# Editing an antibody Fv against adenylyl-sulfate kinase

The surface this antibody covers on adenylyl-sulfate kinase from Flavobacteriaceae is a patchwork of loops and helices. Lysines and arginines supply positive charge, leucines offer nonpolar surface, and serines and backbone groups provide partners for hydrogen bonds.

Target sequence: MEPNIFPYKFNITQSDRNLLNKHNSLLVWFTGLSGSGKSTVADALEQKLYSEKIRTFILDGDNMRGRLCKGLDFSEEDRAENIRRVAETANLLLKSGAVVLASFVSPYKKDREYVEKTIKPNIFVEVYMNIGLDICKKRDKKGLYKLAESGELKNLTGVNAPYEAPENADVEITESDSVDGAVEKIYLEIKDKLYQF

Starting Fv: VH: EVQLVESGGGLVQPGGSLRLSCAASGFTFSEGFIDWVRQAPGKGLEWVADVFLEEGITIYNQRFKGRFTLSVDRSKNTLYLQMNSLRAEDTAVYYCARENISTGGAEYWGQGTLVTVSS VL: DIQMTQSPSSLSASVGDRVTITCKASQDIDDSLAWYQQKPGKAPKLLIYSADSLQTGVPSRFSGSGSGTDFTLTISSLQPEDFATYYCQQDFNGQTTFGQGTKVEIK

Co-folded model of the target and the binder:
């Protein structure tokens, strides 16, 4: 027989923290192929939000795979477990009042859907880095895409491992967008959400 | 700012082993494309291996016949080069370097660490 | 392996000279070529990527051209800080190789 959990209700709520911060919390999730510029755009967006005194935190492979997600490899099962842990971490940060920026390839639709469900009722803003496979191959200066196409390299996402593109992303970024243009697109999507109490 | 700091070089006898470290900062390590490149005294540059951390992909120069192995400690943002069965011709300065996968080329380099293999 | 052959192996030049270094690949590598500058005791510095794209912060007197097998690095007006060794590098097929280098010396 498993023990019962008896949660304590703490007095300071997420809403109280949002009022203190003078902004709401929300999750901006970047998904896209390797080399699509996810972290570059996330970092630039964080700098813009910082200049507006928005409290942010970036979740990425550095602070997840080296720490909480240590030991997870790049199999479908381990990618799903990685994303599960990222979702739970993001949810806690959102409750603390932070705006969370998450940068992960996140190739499976089911895993991105799990993130959205996990953080409810918080706002989930999906940013699709729609840098097409042909453009990523063009940027392939180390020949990885060529090795994957020849079959010499296995499990490169979008070539010989799946990438399930979002059907209804909140923001879509293409190769025609500069970094600053991408940041502006995302900011326009989120600015009212940040400041409407 | 991007910084790469190599360490672990030194004197080792033929047949010995040595582990080099490349400590990285100032960029998203998990999206990094990091190379090891060596240069023997008075000679040109030779690529050793690289890792594409976002996909967990490692590629080796086949010339070394499996004697060199990369490993990663993501909690320390550190890439390791394990060198086994060392030979006199492995004497070189070993650099780590970081590439931007979108533009190509190694735009950031460490200062190098010297490995001397001598009987 | 794709072999990269640089010419000349060394040259002597004066400040203000136009300098041309060539790099030949043993097979077609499209535009997957970079140029590096290296001064004694220092790490290499990226000058040109994708055969003809100037790296940020590199003076415009440096230029690259070519595709396929024949590539050229040009310094339009040599400056005192340009005396160094230059390397080409291909990364076409995941097995990166460098040219043997070209030393540019003061005349």
């Amino acid at each position: 027989m498993e023990p019962n959990i008896f949660p304590y209700k703490f007095n300071i709520t997420q809403s109280d923290r949002n009022l203190l911060n003078k902004h709401n919390s929300l999750l901006v999730w970047f998904t896209g192929l390797s080399g699509s510029g996810k972290s570059t755009v996330a970092d630039a967006l964080e700098q813009k939000l910082y200049s507006e005194k928005i409290r942010t935190f970036i979740l990425d492979g550095d602070n997840m795979r080296g720490r909480l997600c240590k030991g997870l490899d790049f199999s479908e099962e381990d990618r799903a477990e990685n994303i599960r842990r990222v979702a739970e971490t993001a949810n806690l940060l959102l409750k603390s009042g932070a705006v969370v920026l998450a940068s992960f390839v996140s190739p499976y639709k089911k895993d991105r859907e799990y993130v959205e469900k996990t953080i409810k009722p918080n706002i989930f803003v999906e940013v699709y880095m729609n840098i097409g496979l042909d453009i990523c191959k063009k940027r392939d200066k180390k020949g990885l895409y060529k090795l994957a196409e020849s079959g010499e390299l296995k499990n490169l996402t979008g070539v010989n491992a799946p990438y399930e593109a979002p059907e209804n992303a909140d923001v879509e970024i293409t190769e025609s967008d500069s970094v600053d243009g991408a940041v502006e697109k995302i900011y326009l999507e989120i600015k009212d959400k940040l400041y409407q109490f | 700012e991007v910084q790469l700091v190599e360490s672990g070089g030194g004197l080792v006898q033929p047949g010995g082993s040595l582990r080099l470290s490349c400590a990285a900062s100032g960029f998203t390590f998990s999206e990094g494309f990091i190379d090891w490149v060596r240069q023997a005294p008075g000679k040109g540059l030779e690529w050793v291996a690289d890792v594409f951390l976002e996909e967990g992909i490692t590629i080796y120069n086949q010339r070394f016949k499996g004697r060199f192995t990369l490993s990663v400690d993501r909690s320390k943002n550190t890439l390791y080069l394990q060198m086994n069965s060392l030979r006199a011709e492995d004497t070189a300065v070993y650099y780590c370097a970081r590439e931007n996968i979108s533009t190509g080329g190694a735009e950031y380099w460490g200062q190098g660490t010297l490995v001397t293999v001598s009987s | 392996d794709i072999q990269m052959t640089q010419s000349p192996s060394s040259l002597s030049a004066s400040v203000g000279d136009r300098v041309t270094i060539t790099c030949k690949a043993s097979q077609d590598i499209d535009d997957s070529l970079a140029w590096y500058q290296q001064k004694p005791g220092k790490a290499p510095k990226l000058l040109i990527y994708s055969a003809d794209s100037l790296q940020t912060g590199v003076p415009s007197r440096f230029s690259g051209s070519g595709s396929g097998t024949d590539f050229t690095l040009t310094i339009s007006s040599l400056q005192p800080e340009d005396f160094a060794t230059y390397y080409c590098q291909q990364d076409f097929n995941g097995q990166t190789t460098f040219g043997q280098g070209t030393k540019v010396e003061i005349k």

All structures and binding effects described here are computed, and none is measured. HC and LC mark the binder's heavy and light chains, each numbered sequentially rather than by an antibody convention.

In the starting model, target Lys142 forms salt bridges with HC Asp35, Asp50 and Glu99. In CDR-H2, HC Glu54 and Glu55 pair with target Lys38 and Arg79, respectively, while HC Phe33 and Phe52 rest against target Leu144. Each variant is built on, and compared with, the best design so far, called the reference.

## HC G56L and HC G104R

With HC G56L and G104R together, the predicted interaction is severely undermined. In the reference, HC Gly56 only grazes target Phe74, as HC Gly104 does target Lys141. The variant cannot be placed reliably on the target, so its contacts are unknown. Replacing glycine adds bulk and restricts the backbone, which could disturb either loop, but neither edit can be blamed alone. Both glycines stay.

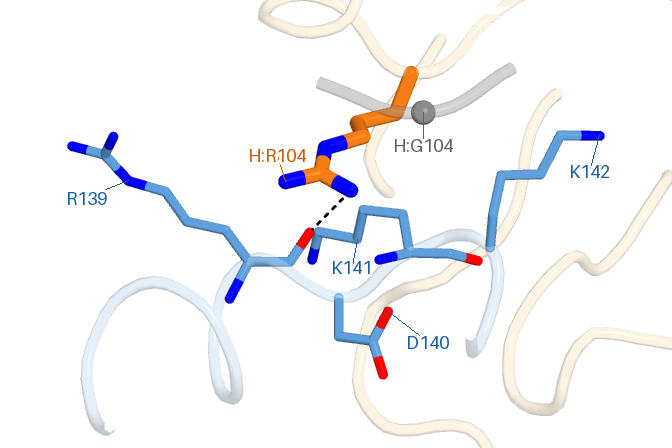
HC G104R is shown with the old residue in gray, the new side chain in orange, and target Arg139, Asp140, Lys141 and Lys142 in blue. Here and below, any dashes link polar atoms that lie close in one sampled model; a bond that most other predictions lack is treated as absent in the text.

## LC Q95L

The LC Q95L variant, modelled in complex with the target, appears to be a stronger binder. Neither glutamine nor leucine holds a steady target contact at this CDR-L3 position. Elsewhere, HC Arg74 settles against target Phe74, and HC Ser102 gains a backbone hydrogen bond with target Arg139. HC Glu31 loses part of its contact with target Ser39, and LC Ser50 loses its hydrogen bond to target Lys141. The benefit may be indirect, since local contacts do not explain it. LC Leu95 enters the reference.

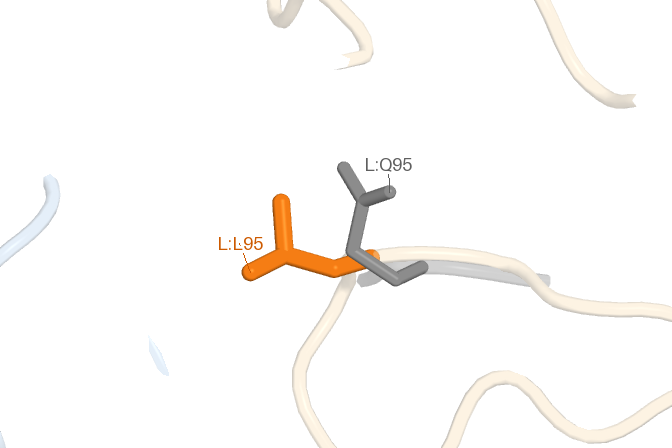
LC Q95L is shown, with no target residue near enough to be drawn.

## LC D31F and LC F92L

The variant carrying LC D31F and F92L is predicted to bind far less tightly than the reference. Beforehand, LC Asp31 in CDR-L1 forms a salt bridge with target Lys141, and LC Phe92 in CDR-L3 lies against target Lys146. Afterwards, no trustworthy binding arrangement emerges. Phenylalanine cannot replace aspartate's charge, and leucine offers a lysine no flat ring to lie on. Either loss could matter, and both edits are dropped.

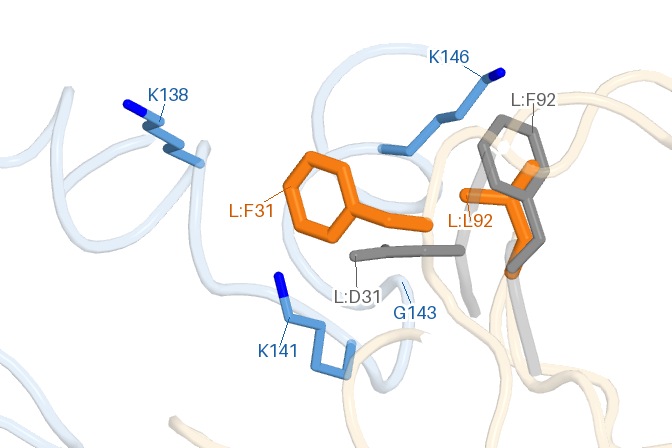
LC D31F and F92L appear with target Lys138, Lys141, Gly143 and Lys146.

## HC E55I

Variant HC E55I shows a large loss in computed affinity. In the reference, HC Glu55 forms a salt bridge with target Arg79, hydrogen-bonds to target Ser34 and Thr157, and touches target Leu156. The isoleucine complex is too uncertain to interpret. A hydrocarbon side chain can make none of those polar interactions, which probably accounts for the loss. Glutamate is retained.

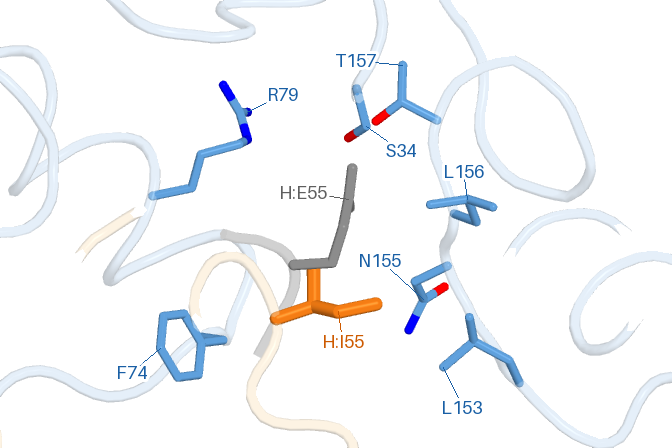
HC E55I is shown among target Ser34, Phe74, Arg79, Leu153, Asn155, Leu156 and Thr157.

## HC L53I

Due to HC L53I, the modelled interaction is weakened. HC Leu53, in CDR-H2, merely brushes target Phe74, and the variant has no dependable placement. That faint contact explains little. Isoleucine is the same size as leucine but branches closer to the backbone, which may suit this loop less well. The reference stands.

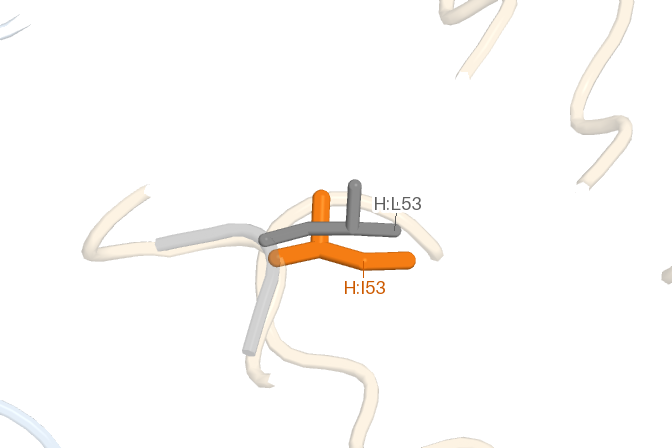
HC L53I is shown without target residues, as none lies close enough.

## HC E31L

Modelled with the target, the HC E31L variant seems a much weaker binder. HC Glu31, in CDR-H1, hydrogen-bonds to target Ser39 in the reference, whereas the leucine variant's position on the target is unresolved. The edit removes both a hydrogen-bond acceptor and a negative charge facing a broadly basic surface, and either may contribute. It is not carried forward.

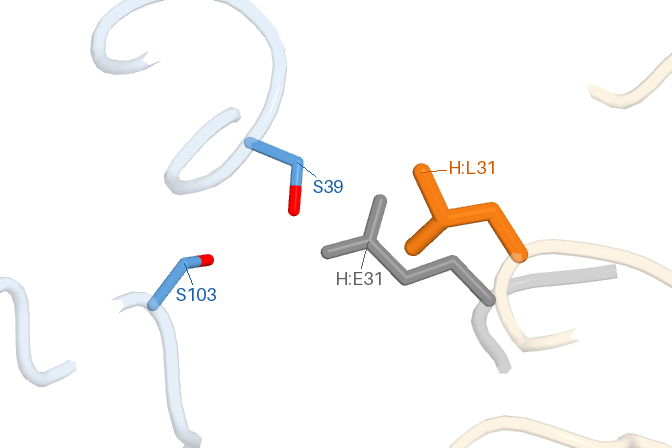
HC E31L appears beside target Ser39 and Ser103.

## HC I101M and LC F92Y

The variant with HC I101M and LC F92Y is expected to bind far more tightly than the reference. In CDR-H3, HC Met101 keeps isoleucine's backbone hydrogen bond with target Lys141 and adds packing against target Asp140 and Leu144. LC Tyr92 lies against target Lys146, as phenylalanine does. Farther away, HC Glu54 gains a hydrogen bond to target Ser34 and HC Ser30 gains one to target Ser39, while CDR-H1 gives up backbone hydrogen bonds to target Asp62.

Methionine's longer, flexible side chain plausibly reaches surface that isoleucine cannot. Neither edit is tested alone, however, so the credit belongs to the pair. Both join the reference.

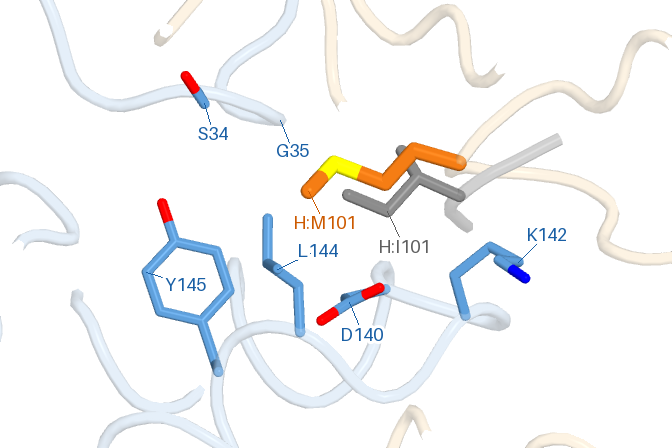
HC I101M is shown with target Ser34, Gly35, Asp140, Lys142, Leu144 and Tyr145.

## HC G104W

Variant HC G104W brings a large loss in predicted affinity. Where glycine scarcely reaches target Lys141, tryptophan presses against both target Lys141 and Lys142. The recently gained hydrogen bonds to target Ser34 and Ser39 disappear, and CDR-H1 recovers its backbone bonds to target Asp62. Extra local contact need not mean a better fit: the large ring may displace the binder or strain CDR-H3. Glycine stays.

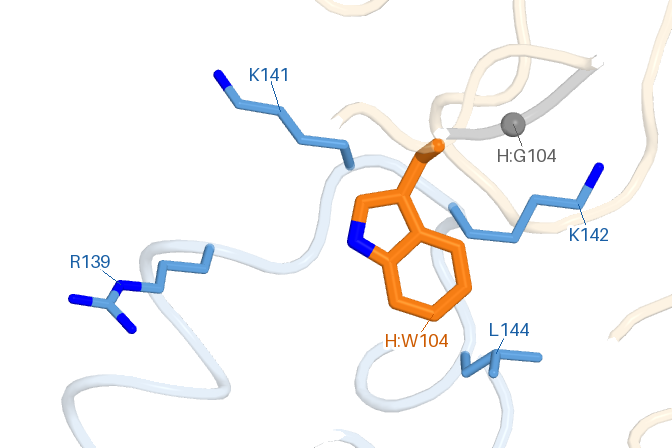
HC G104W appears with target Arg139, Lys141, Lys142 and Leu144.

## LC G94F

Due to LC G94F, the computed interaction is badly undermined. This CDR-L3 position keeps its backbone hydrogen bond with target Lys142, and the new ring adds packing against target Lys142, Leu144 and Leu147. These contacts do not explain the loss. The loop may need a backbone shape that glycine adopts easily, or the ring may crowd its surroundings. The edit is set aside.

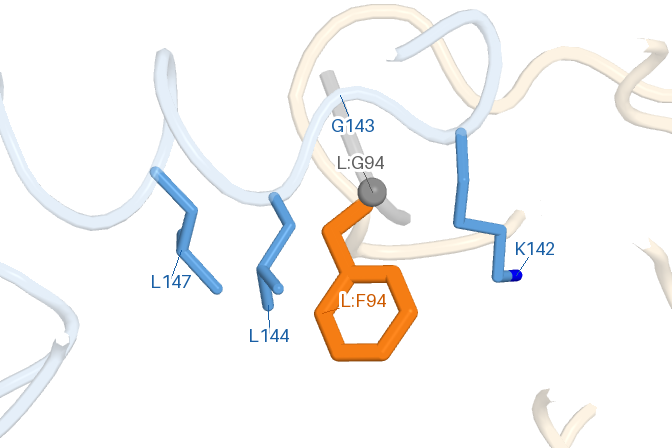
LC G94F is shown beside target Lys142, Gly143, Leu144 and Leu147.

## LC D91S

The LC D91S variant looks like a stronger binder in the modelled complex. In the current reference, LC Asp91 of CDR-L3 only leans on target Lys142, without a salt bridge. Serine keeps that contact, hydrogen-bonds to the backbone of target Lys141, and restores a backbone bond with target Gly143 seen in the starting design. HC Met101 also reaches target Tyr145.

A small hydroxyl can donate a hydrogen bond to a backbone carbonyl, which a carboxylate cannot. That may be why serine suits this spot despite the nearby positive charges. LC Ser91 is carried forward.

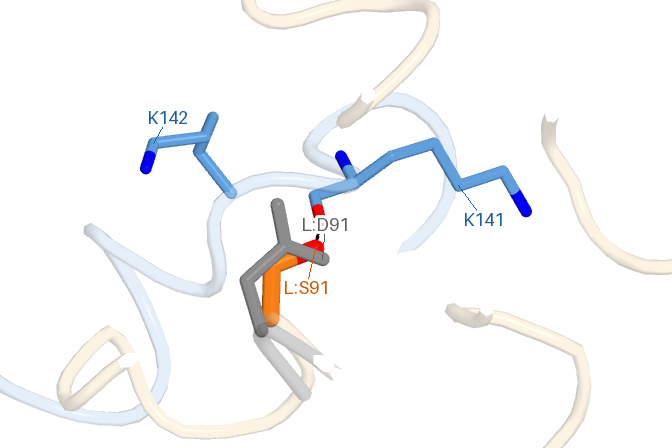
LC D91S appears with target Lys141 and Lys142.

## HC T28S

The HC T28S variant is predicted to bind about as tightly as the reference. Threonine at this CDR-H1 position hardly touches target Asp62, whereas serine hydrogen-bonds to it. HC Ser30 gains contacts with target Gly61 and Asp62, but HC Phe29 loses its packing on the same residues. The changes seem to cancel, and the reference keeps threonine.

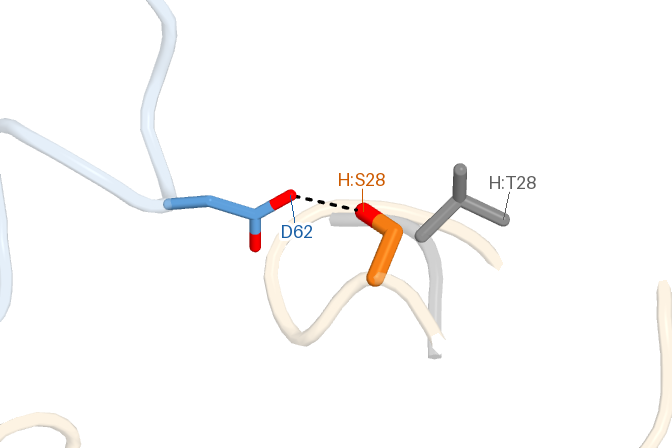
HC T28S is shown next to target Asp62.

## HC A106F

For variant HC A106F, the computed result is a large drop in affinity. Neither side chain makes a lasting target contact from this CDR-H3 position. Elsewhere, new backbone hydrogen bonds form with target Lys142, but its salt bridge with HC Asp35 is lost, along with packing on target Gly61 and Lys70. Added bulk within the antibody may distort the acidic pocket around that lysine. Alanine remains.

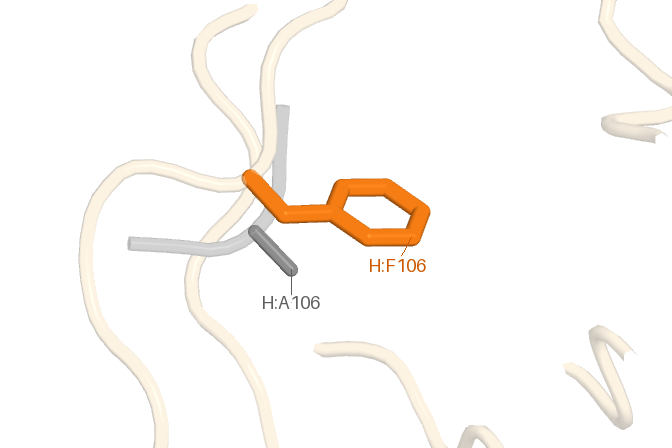
HC A106F is shown, with no target residue within drawing range.

## HC L53V

With HC L53V, the predicted interaction is weakened. Valine, like leucine, only skims target Phe74, so the contacts offer no explanation. Both valine and the earlier isoleucine branch at the beta carbon, suggesting that CDR-H2 accommodates leucine's shape better. The reference is unchanged.

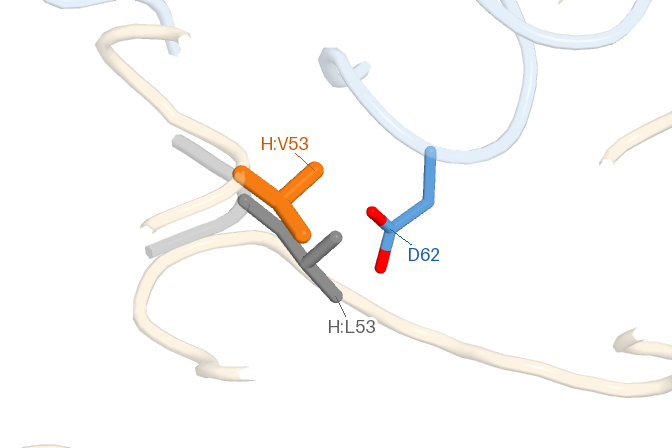
HC L53V appears with target Asp62.

## LC G94R

The LC G94R variant, modelled against the target, is seemingly a far weaker binder. Arginine retains glycine's backbone bond with target Lys142 and adds contact with target Lys142, Leu144 and Leu147, while HC Met101 trades target Tyr145 for target Ser34. Charge repulsion could contribute, but neutral phenylalanine also fares badly here. Limited room or a need for glycine's backbone freedom fits both results, and glycine is kept.

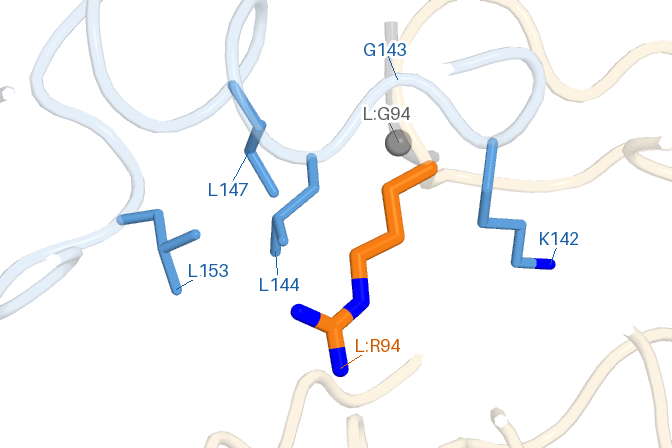
LC G94R is shown with target Lys142, Gly143, Leu144, Leu147 and Leu153.

## The final design

The best design overall carries HC I101M with LC D91S, F92Y and Q95L. It is predicted to bind far better than the starting Fv, and its interface is modelled with confidence.

Final Fv: VH: EVQLVESGGGLVQPGGSLRLSCAASGFTFSEGFIDWVRQAPGKGLEWVADVFLEEGITIYNQRFKGRFTLSVDRSKNTLYLQMNSLRAEDTAVYYCARENMSTGGAEYWGQGTLVTVSS VL: DIQMTQSPSSLSASVGDRVTITCKASQDIDDSLAWYQQKPGKAPKLLIYSADSLQTGVPSRFSGSGSGTDFTLTISSLQPEDFATYYCQQSYNGLTTFGQGTKVEIK

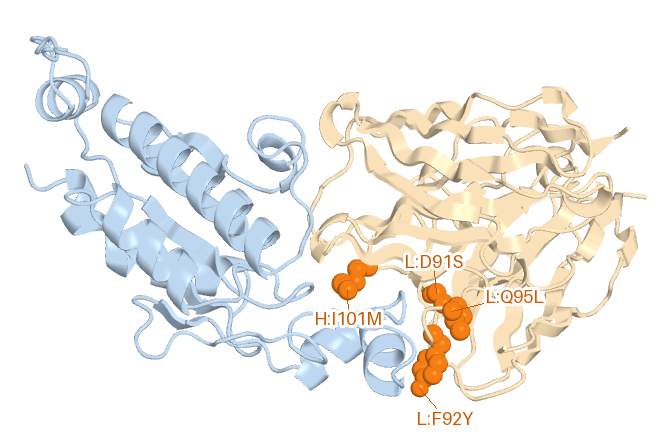
The final complex shows the target in pale blue and the binder in pale orange, with HC I101M and LC D91S, F92Y and Q95L as orange spheres.

## What this target wants from a binder

The predictions favor acidic side chains with definite partners. HC Asp35, Asp50 and Glu99 surround target Lys142, HC Glu54 meets target Lys38, HC Glu55 meets target Arg79, and LC Asp31 meets target Lys141. Of these, only HC Glu55 is tested alone. Glutamate is also preferred to leucine at HC 31, but at LC 91, which faces target backbone, serine does better than an acid.

Around these charges, the models favor nonpolar and aromatic packing. HC Phe33, Phe52 and Met101 cover target Leu144, and LC Tyr92 lies on target Lys146, with the methionine and tyrosine supported as a pair. Leucine is favored at LC 95, where it touches target Leu147 in the final model.

The predictions argue against bulky replacements for HC Gly104, HC Ala106 and LC Gly94, beta-branched residues at HC 53, and hydrophobic substitutes for HC Glu31 or Glu55. They favor keeping those small residues small and the salt bridges intact, even where a larger side chain would touch more of the target.